The target was an SHSP domain-containing protein from Methanosarcinaceae.

Target sequence, possibly a single domain: MVKMSPDIFSCSDDEGNLDIEIDMFGVKKENIELKMVEEGFFVRAKREETGVEYVGTYAFCCAVVPEKAVAKYVDGKLYVKVPYRESTETVDVKIQ

Starting antibody Fv, numbered sequentially along each chain: VH: QVQLQESGPGLVKPSQTLSLTCTVSAYIMGYGDHWNWIRQHPGKGLEWIGYIELIGITEYNPSLKSRVTISRDTSKNQFSLKLSSVTAADTAVYYCARAENVDALDSWGQGTTLTVSS VL: DIQMTQSPSSLSASVGDRVTITCRASQNIDDYLAWYQQKPGKVPKPLIYSASNLQSGVPSRFSGSGSGTDFTLTISSLQPEDVATYFCHQYDLLPQTFGAGTKLELK

The two are predicted to dock like this:
């Protein structure tokens, strides 16, 4: 059985989300496992016909909100959108 | 060659929290590896406790999940097990072990014996 | 939870014998099965991963076969140093589980 790291592309959008595209050709959607924490994710998928397995762990540069992540598998690619964790409070900083 | 070494108290009283540390040497812990705890009861088989992956993802045996915490300290190249509310049933040899990306356990520590006794 | 049933629980064999140990999973685990050797008072030693792949440094007399639910560890010609307990291990589904072990002794 051969293990491969999937190619991963990511960028931020204008709405405060991280957009992730994961190349996972030749797998069934039900064989994809995606686990995410604030700091990154783990992804795994079996390729049934060849026994090739995609496995990867990837770190984010900035914390995200995994509870709000959405993922879709379309045409051999796993598309993931997750918002960054943001500060919600403006503070006037005192100058000493 | 990766080397793992367990350390801990050896003897713990019932209801206390067991705390074990696995020190990894000759290898810097990296993403993609699963850092496991396994135990072996006297004269019996092996039981998987759980793992941590360096990004912070943990998985625990459901039989122990309410009592177990696995953590890592990358600055010391270590990972740890805490098991709360121990009883005599928790007496075992505890092993730490490495698996590459949910693979088989390819490197094991030497094991440390924990006895739970009044 | 996936139950791993090993057979036999113990056996005795002579030097040079072909030894076969089996492991059955309660559901399909594809080839996510490993074998370990444990000598008395020692830590388990990896032998086989992915059902049939020999770990580095393991003698070629050891081999593994099977997929799905039925798996076999074979020692083609038993040596005195092979006296040990052998465990199978499934790592497909959580929680990971082990067989109860097969104790191998010399006659």
């Amino acid at each position: 059985m051969v293990k491969m790291s999937p190619d991963i592309f990511s960028c931020s959008d204008d709405e405060g989300n991280l957009d992730i595209e994961i190349d996972m050709f030749g797998v069934k959607k039900e064989n994809i496992e995606l686990k995410m924490v604030e700091e990154g994710f783990f992804v795994r998928a079996k390729r049934e016909e060849t026994g090739v397995e995609y496995v990867g762990t990837y770190a984010f540069c900035c914390a995200v909100v995994p509870e709000k992540a959405v993922a879709k598998y379309v045409d051999g690619k796993l598309y993931v959108k997750v918002p960054y964790r943001e500060s919600t409070e403006t503070v006037d900083v005192k100058i000493q | 060659q990766v080397q793992l070494q367990e350390s801990g108290p050896g003897l713990v009283k019932p209801s206390q929290t067991l705390s074990l540390t696995c020190t990894v040497s000759a290898y810097i812990m990296g993403y993609g590896d699963h850092w496991n705890w396994i135990r072996q009861h006297p004269g019996k088989g092996l039981e998987w406790i759980g793992y941590i992956e360096l990004i912070g993802i943990t998985e625990y045996n459901p039989s122990l999940k309410s009592r177990v915490t696995i953590s890592r300290d990358t600055s010391k190249n270590q990972f740890s097990l805490k098991l709360s509310s121990v009883t005599a049933a928790d007496t075992a040899v505890y092993y730490c072990a490495r698996a590459e990306n949910v693979d088989a356990l390819d490197s094991w520590g030497q094991g440390t014996t924990l006895t739970v006794s009044s | 939870d996936i139950q791993m049933t090993q057979s036999p629980s113990s056996l005795s064999a002579s030097v040079g014998d072909r030894v076969t140990i089996t492991c059955r999973a309660s559901q399909n685990i594809d080839d996510y099965l490993a074998w370990y050797q444990q000598k008395p008072g020692k830590v388990p030693k990896p032998l086989i991963y992915s059902a049939s792949n020999l770990q580095s440094g393991v003698p070629s007399r050891f081999s593994g076969s099977g997929s799905g639910t039925d798996f076999t560890l074979t020692i083609s010609s038993l040596q005195p140093e092979d006296v040990a307990t052998y465990f199978c291990h499934q790592y497909d589904l959580l929680p990971q589980t082990f067989g109860a072990g097969t104790k191998l002794e010399l006659k």

All structures and outcomes described here were computed, and none was measured.

## Trial 1

Mutating heavy-chain Tyr31 to Phe in CDR-H1 was predicted to weaken the interface. The tyrosine had rested against target Thr57, and the variant could not be placed reliably. Phenylalanine lacks only the hydroxyl, suggesting that this group mattered, although no hydrogen bond was seen to explain why.

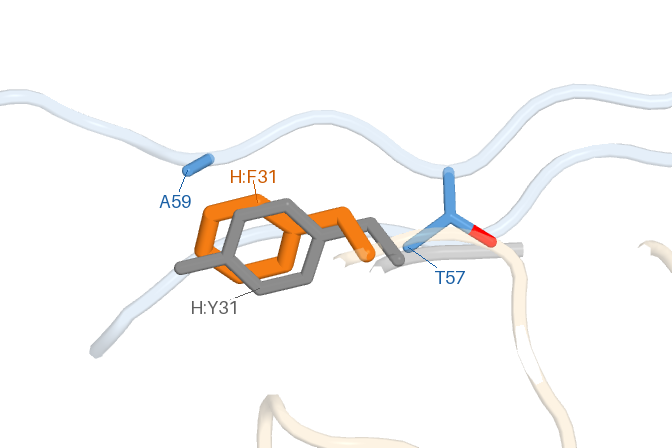
Heavy-chain Tyr31 to Phe near target Thr57 and Ala59, with the old side chain gray, the new one orange and target residues blue. Each close-up shows one of several predicted models, with close polar atoms joined by dashes; a bond that most other predictions lack is treated as absent in the text.

## Trial 2

Heavy-chain Tyr31 to Asp, combined with light-chain Leu94 to Pro, was, in a word, worse for predicted binding. A short carboxylate replaced the ring against target Thr57, while proline constrained CDR-L3 where leucine had grazed target Lys35. No dependable pose emerged, and either mutation could have been responsible.

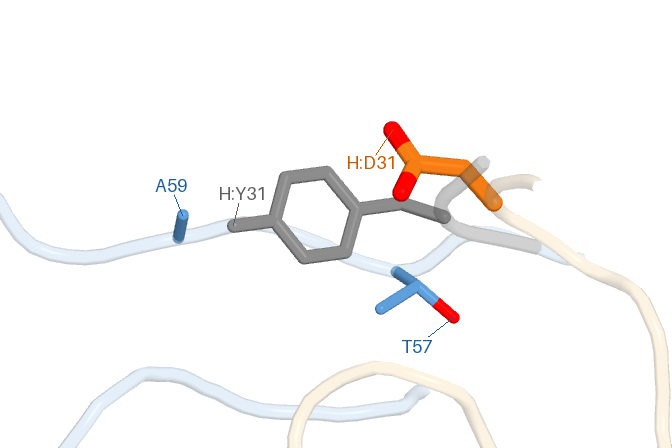
Heavy-chain Tyr31 to Asp, with target Thr57 and Ala59.

## Trial 3

The variant carrying heavy-chain Ile55 to Phe and Glu59 to Tyr, both in CDR-H2, was expected to bind less well and was dropped. Ile55 had nestled among target Val37, Glu39, Gly40, Thr57 and Ala59, and Glu59 had formed a salt bridge with target Lys35. The new binding mode was uncertain, but crowding by phenylalanine and loss of the charge pair were both plausible costs.

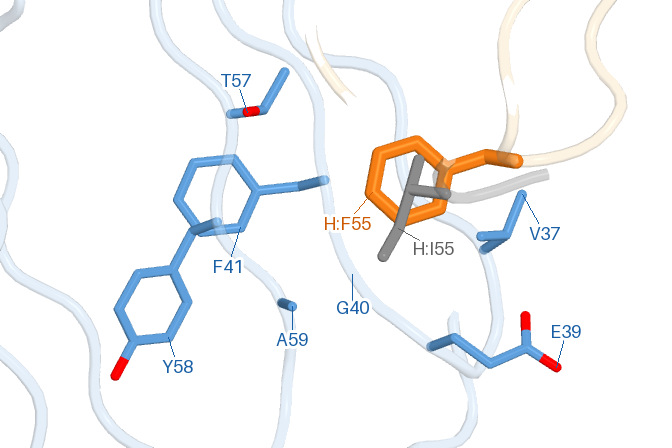
Heavy-chain Ile55 to Phe, with target Val37, Glu39, Gly40, Thr57 and Ala59.

## Trial 4

For heavy-chain Gly56 to Asn, computed binding was on a par with the starting design, which remained the current lead. Glycine had only brushed target Val37, whereas asparagine hydrogen-bonded to target Glu39. Heavy-chain Ile55 exchanged its contact with Glu39 for one with target Phe41, and light-chain Asp31 gained a hydrogen bond to the backbone of target Met1. These rearrangements apparently offered no net benefit.

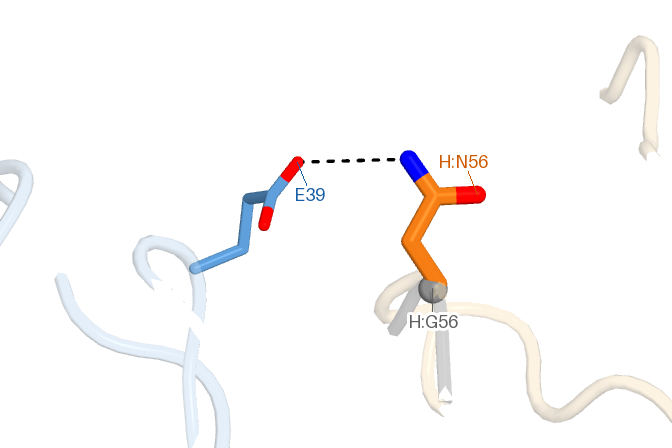
Heavy-chain Gly56 to Asn, with target Glu39.

## Trial 5

The joint effect of heavy-chain Ile55 to Tyr and Asp103 to Gln was unfavorable for predicted binding. A bulky ring again replaced the isoleucine beside target Val37 and Gly40, and CDR-H3 gave up the charge that had paired with target Lys3. The complex was poorly defined, and the two effects could not be separated.

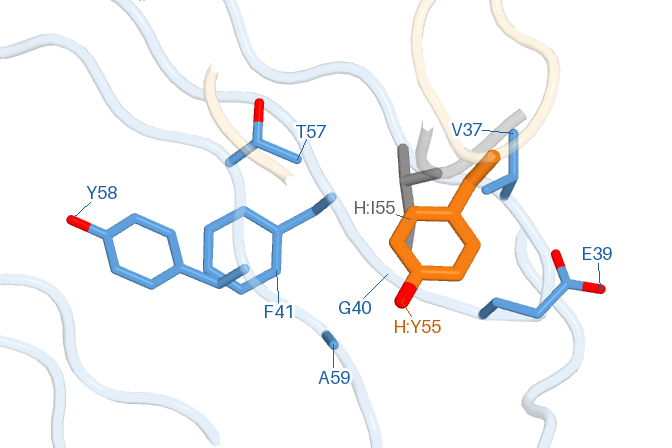
Heavy-chain Ile55 to Tyr, with target Val37, Glu39, Gly40, Thr57 and Ala59.

## Trial 6

With heavy-chain Gly30 to Lys and Ile55 to Val, the modelled grip on the target was tighter, and this variant became the current lead. Neither residue at position 30 made a lasting target contact. The smaller valine still packed against target Val37, Gly40, Thr57 and Ala59, while heavy-chain framework residue Arg72 gained a salt bridge with target Glu39.

Light-chain Asp31 now hydrogen-bonded to the backbone of target Met1, and the backbone of light-chain Asp92 to target Arg44, although heavy-chain Tyr31 left target Thr57. The Fv may have settled into a better fit, but neither mutation could be credited alone.

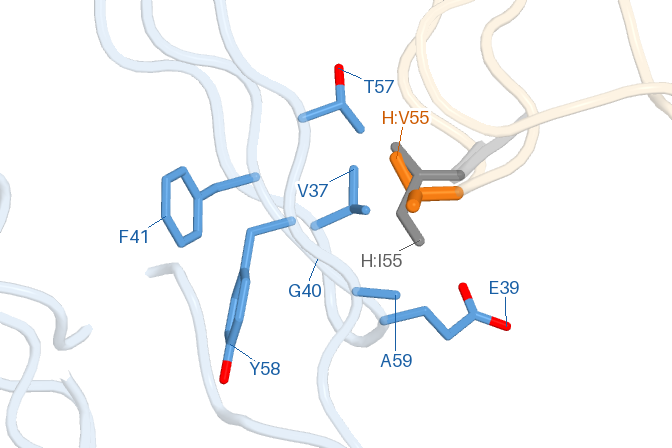
Heavy-chain Ile55 to Val, with target Val37, Glu39, Gly40, Thr57 and Ala59.

## Trial 7

The model indicated that light-chain Asp30 to Glu weakened the interface. This CDR-L1 aspartate had lain against target Met1 and formed a salt bridge with target Lys46. Glutamate preserved the charge yet gave no trustworthy pose, so its extra methylene may have spoiled the geometry.

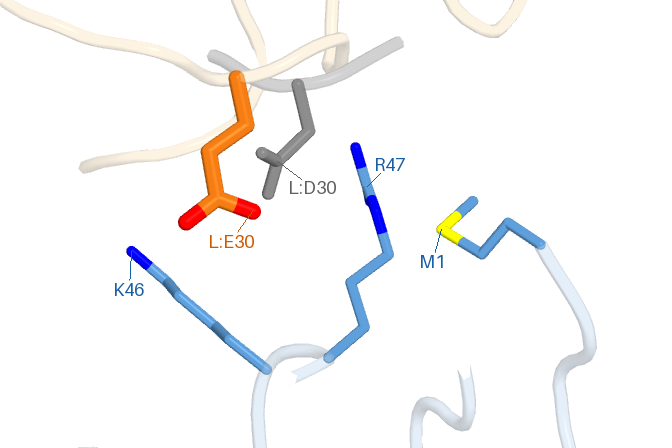
Light-chain Asp30 to Glu, with target Met1, Lys46 and Arg47.

## Trial 8

The computed verdict on light-chain Tyr32 to Glu was much worse. The CDR-L1 tyrosine had packed against target Met1 and hydrogen-bonded to target Glu53. The variant's position was unresolved, but glutamate would remove the aromatic surface and bring a negative charge toward an acidic partner.

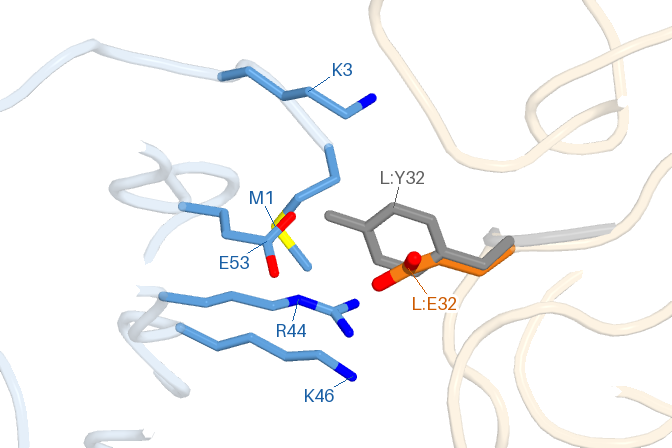
Light-chain Tyr32 to Glu, overlaid on the earlier pose, with target Met1, Lys46 and Glu53.

## Trial 9

Heavy-chain Tyr31 to Asp, now alone, was predicted to bind far less well and was discarded. In the current lead, the tyrosine leaned on target Ala59, a small nonpolar residue poorly suited to a carboxylate. The variant found no clear placement. Together with the phenylalanine result, this suggested that both ring and hydroxyl were useful.

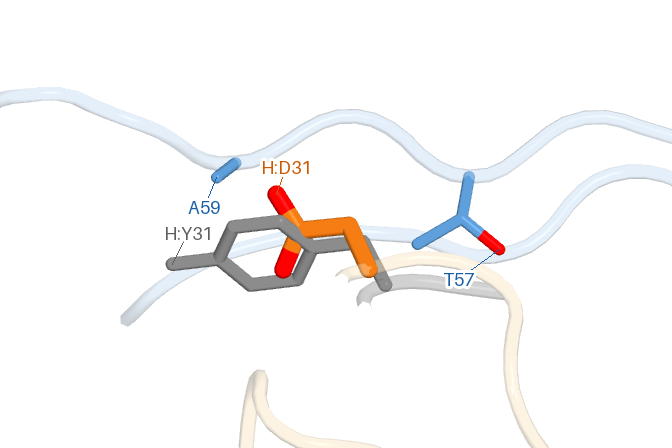
Heavy-chain Tyr31 to Asp, with target Thr57 and Ala59.

## Trial 10

Light-chain Asp92 to Ser produced a large loss in computed binding relative to the current lead. This CDR-L3 aspartate had formed salt bridges with target Arg44 and Lys46, besides its backbone hydrogen bond to Arg44. Serine, short and neutral, could not balance those positive charges, which probably explained why the pose became unreliable.

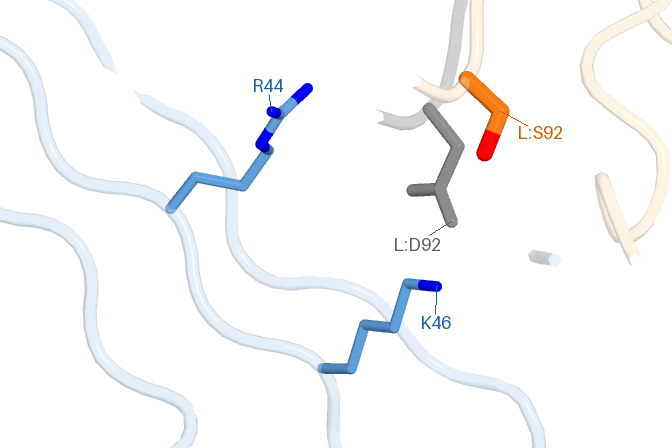
Light-chain Asp92 to Ser, with target Arg44 and Lys46.

## Trial 11

The predicted effect of heavy-chain Ile57 to Met was strongly unfavorable. The CDR-H2 isoleucine had packed against target Lys35, Val37, Phe41 and Phe42, and no convincing arrangement was found for the variant. Methionine is also hydrophobic, so this strand surface seemed to need a compact, branched shape rather than a long, flexible one.

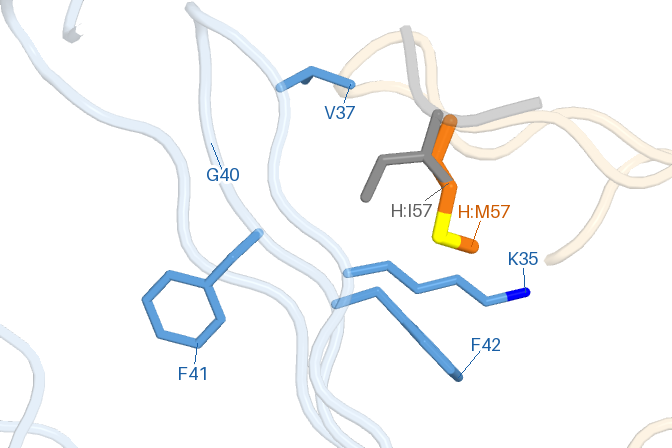
Heavy-chain Ile57 to Met, with target Lys35, Val37, Phe41 and Phe42.

## Trial 12

With heavy-chain Ile57 to Met and light-chain Tyr32 to Arg together, the modelled hold was far looser than before. The isoleucine's packing around target Val37 and Phe42 and the tyrosine's contacts with target Met1 and Glu53 gave way to an ill-defined complex. Arginine might in principle pair with Glu53, but it brought no rescue. Since methionine alone had been very costly, arginine's own effect remained unknown.

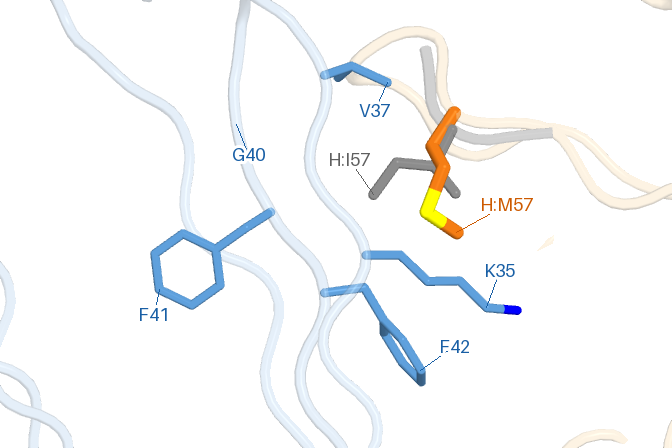
Heavy-chain Ile57 to Met, overlaid on the earlier pose, with target Lys35, Val37, Phe41 and Phe42.

## Trial 13

According to the model, light-chain Asp92 to Asn greatly weakened the interface. Asparagine retains roughly the size of aspartate but cannot form its salt bridges with target Arg44 and Lys46, and the variant could not be positioned with confidence. As with serine, the missing negative charge was the likeliest cause.

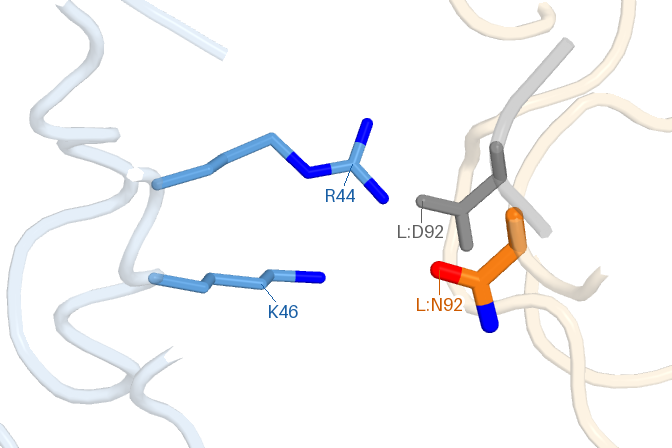
Light-chain Asp92 to Asn, with target Arg44 and Lys46.

## Trial 14

Heavy-chain Asp103 to Asn with light-chain Gln96 to Asn was, in short, better for predicted binding, and both mutations entered the current lead. The salt bridge from Asp103 to target Lys3 dwindled to a glancing contact, and position 96 in CDR-L3 had no persistent target contact before or after. The contacts did not explain the gain, but that salt bridge appeared dispensable in this combination.

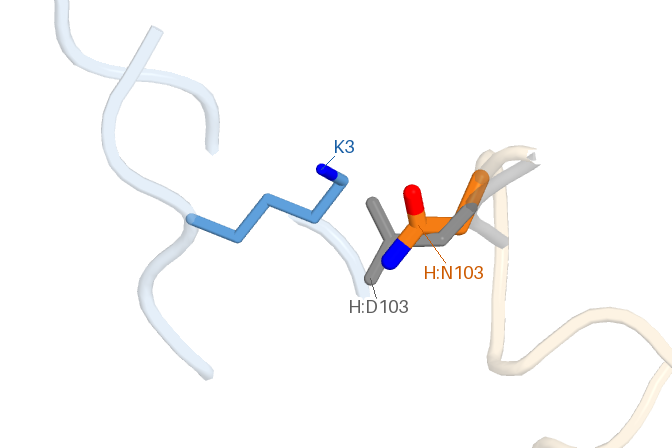
Heavy-chain Asp103 to Asn, with target Lys3.

## Trial 15

Heavy-chain Glu53 to Leu was expected to bind better and was kept as the current lead. The CDR-H2 glutamate had touched and hydrogen-bonded to target Thr57. Leucine gave up that bond but packed against both Thr57 and target Phe42, and heavy-chain His34 also came to rest on Phe42. Covering this aromatic patch with a nonpolar side chain was probably worth more than a hydrogen bond from a partly buried charge.

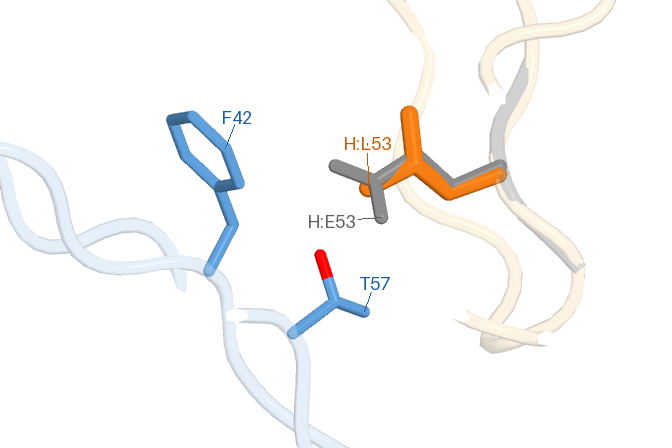
Heavy-chain Glu53 to Leu, with target Phe42 and Thr57.

## Trial 16

For heavy-chain Val55 to Arg, computed binding fell far below that of the current lead. Valine had sat among target Val37, Glu39, Gly40, Thr57 and Ala59, whereas the variant had no well-defined pose. Despite the nearby acidic Glu39, arginine was probably too long and polar, consistent with the losses in variants bearing aromatic residues here.

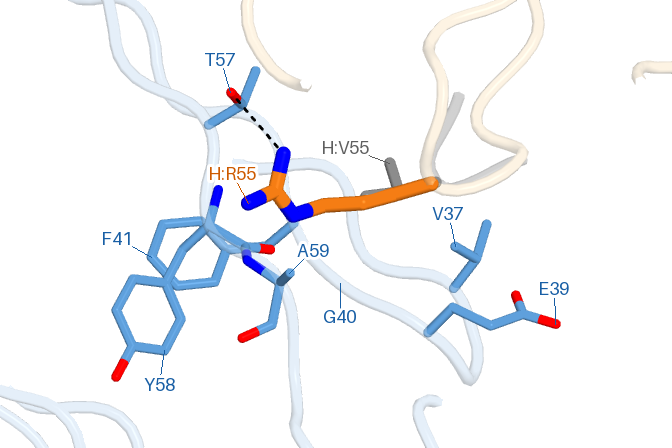
Heavy-chain Val55 to Arg, with target Val37, Glu39, Gly40, Thr57 and Ala59.

## Trial 17

Heavy-chain Gly32 to Pro with light-chain Asp31 to Val had a markedly unfavorable effect on predicted binding. Proline, like glycine, only skimmed target Thr57, while valine packed against target Met1 in place of the aspartate's hydrogen bond to its backbone. Heavy-chain Leu53 also lost contact with Thr57, and light-chain Asp30 lost its salt bridge with target Lys46. Either mutation might have disturbed these neighbors.

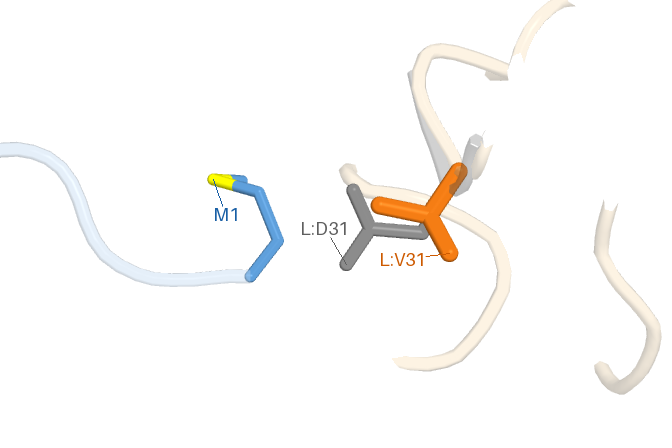
Light-chain Asp31 to Val, with target Met1.

## Trial 18

With heavy-chain Leu53 to Pro and Gly56 to Ser, the modelled grip was much looser. Leucine had covered target Phe42 and Thr57, glycine had lightly touched target Val37, and the variant's placement was uncertain. Proline may have shortened the nonpolar reach and distorted CDR-H2, although a contribution from serine could not be excluded.

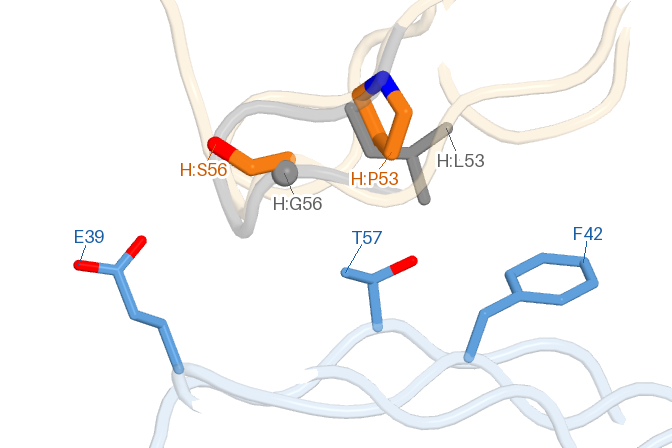
Heavy-chain Leu53 to Pro and Gly56 to Ser, overlaid on the earlier pose, with target Glu39, Phe42 and Thr57.

## Final design and target preferences

The best design was that of trial 15, carrying heavy-chain Gly30 to Lys, Glu53 to Leu, Ile55 to Val and Asp103 to Asn, and light-chain Gln96 to Asn. Its predicted binding was far better than that of the starting design, with moderate confidence in the interface.

Final sequence: VH: QVQLQESGPGLVKPSQTLSLTCTVSAYIMKYGDHWNWIRQHPGKGLEWIGYILLVGITEYNPSLKSRVTISRDTSKNQFSLKLSSVTAADTAVYYCARAENVNALDSWGQGTTLTVSS VL: DIQMTQSPSSLSASVGDRVTITCRASQNIDDYLAWYQQKPGKVPKPLIYSASNLQSGVPSRFSGSGSGTDFTLTISSLQPEDVATYFCHQYDLLPNTFGAGTKLELK

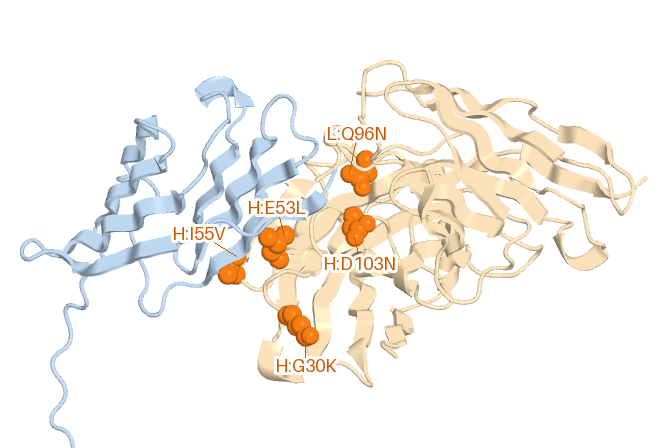
The final complex, with the target pale blue, the binder pale orange and side chains differing from the start as orange spheres.

The predictions favored compact aliphatic residues over the target surface formed by Val37, Gly40, Phe42, Thr57 and Ala59, namely heavy-chain Leu53, Val55 and Ile57, with Tyr31 alongside and Val102 against target Phe42 and Arg44. Heavy-chain Glu59 and Arg72 supplied complementary charges for target Lys35 and Glu39. Target Arg44 and Lys46 called for short acidic side chains, light-chain Asp92 for both and Asp30 for Lys46, while light-chain Tyr32 provided a ring for target Met1 and a hydroxyl for Glu53.

The predictions argued against large residues at heavy-chain 55, methionine at heavy-chain 57, replacing either tyrosine, lengthening light-chain Asp30 and neutralizing light-chain Asp92. Loop prolines also appeared only in poorer variants, though never alone.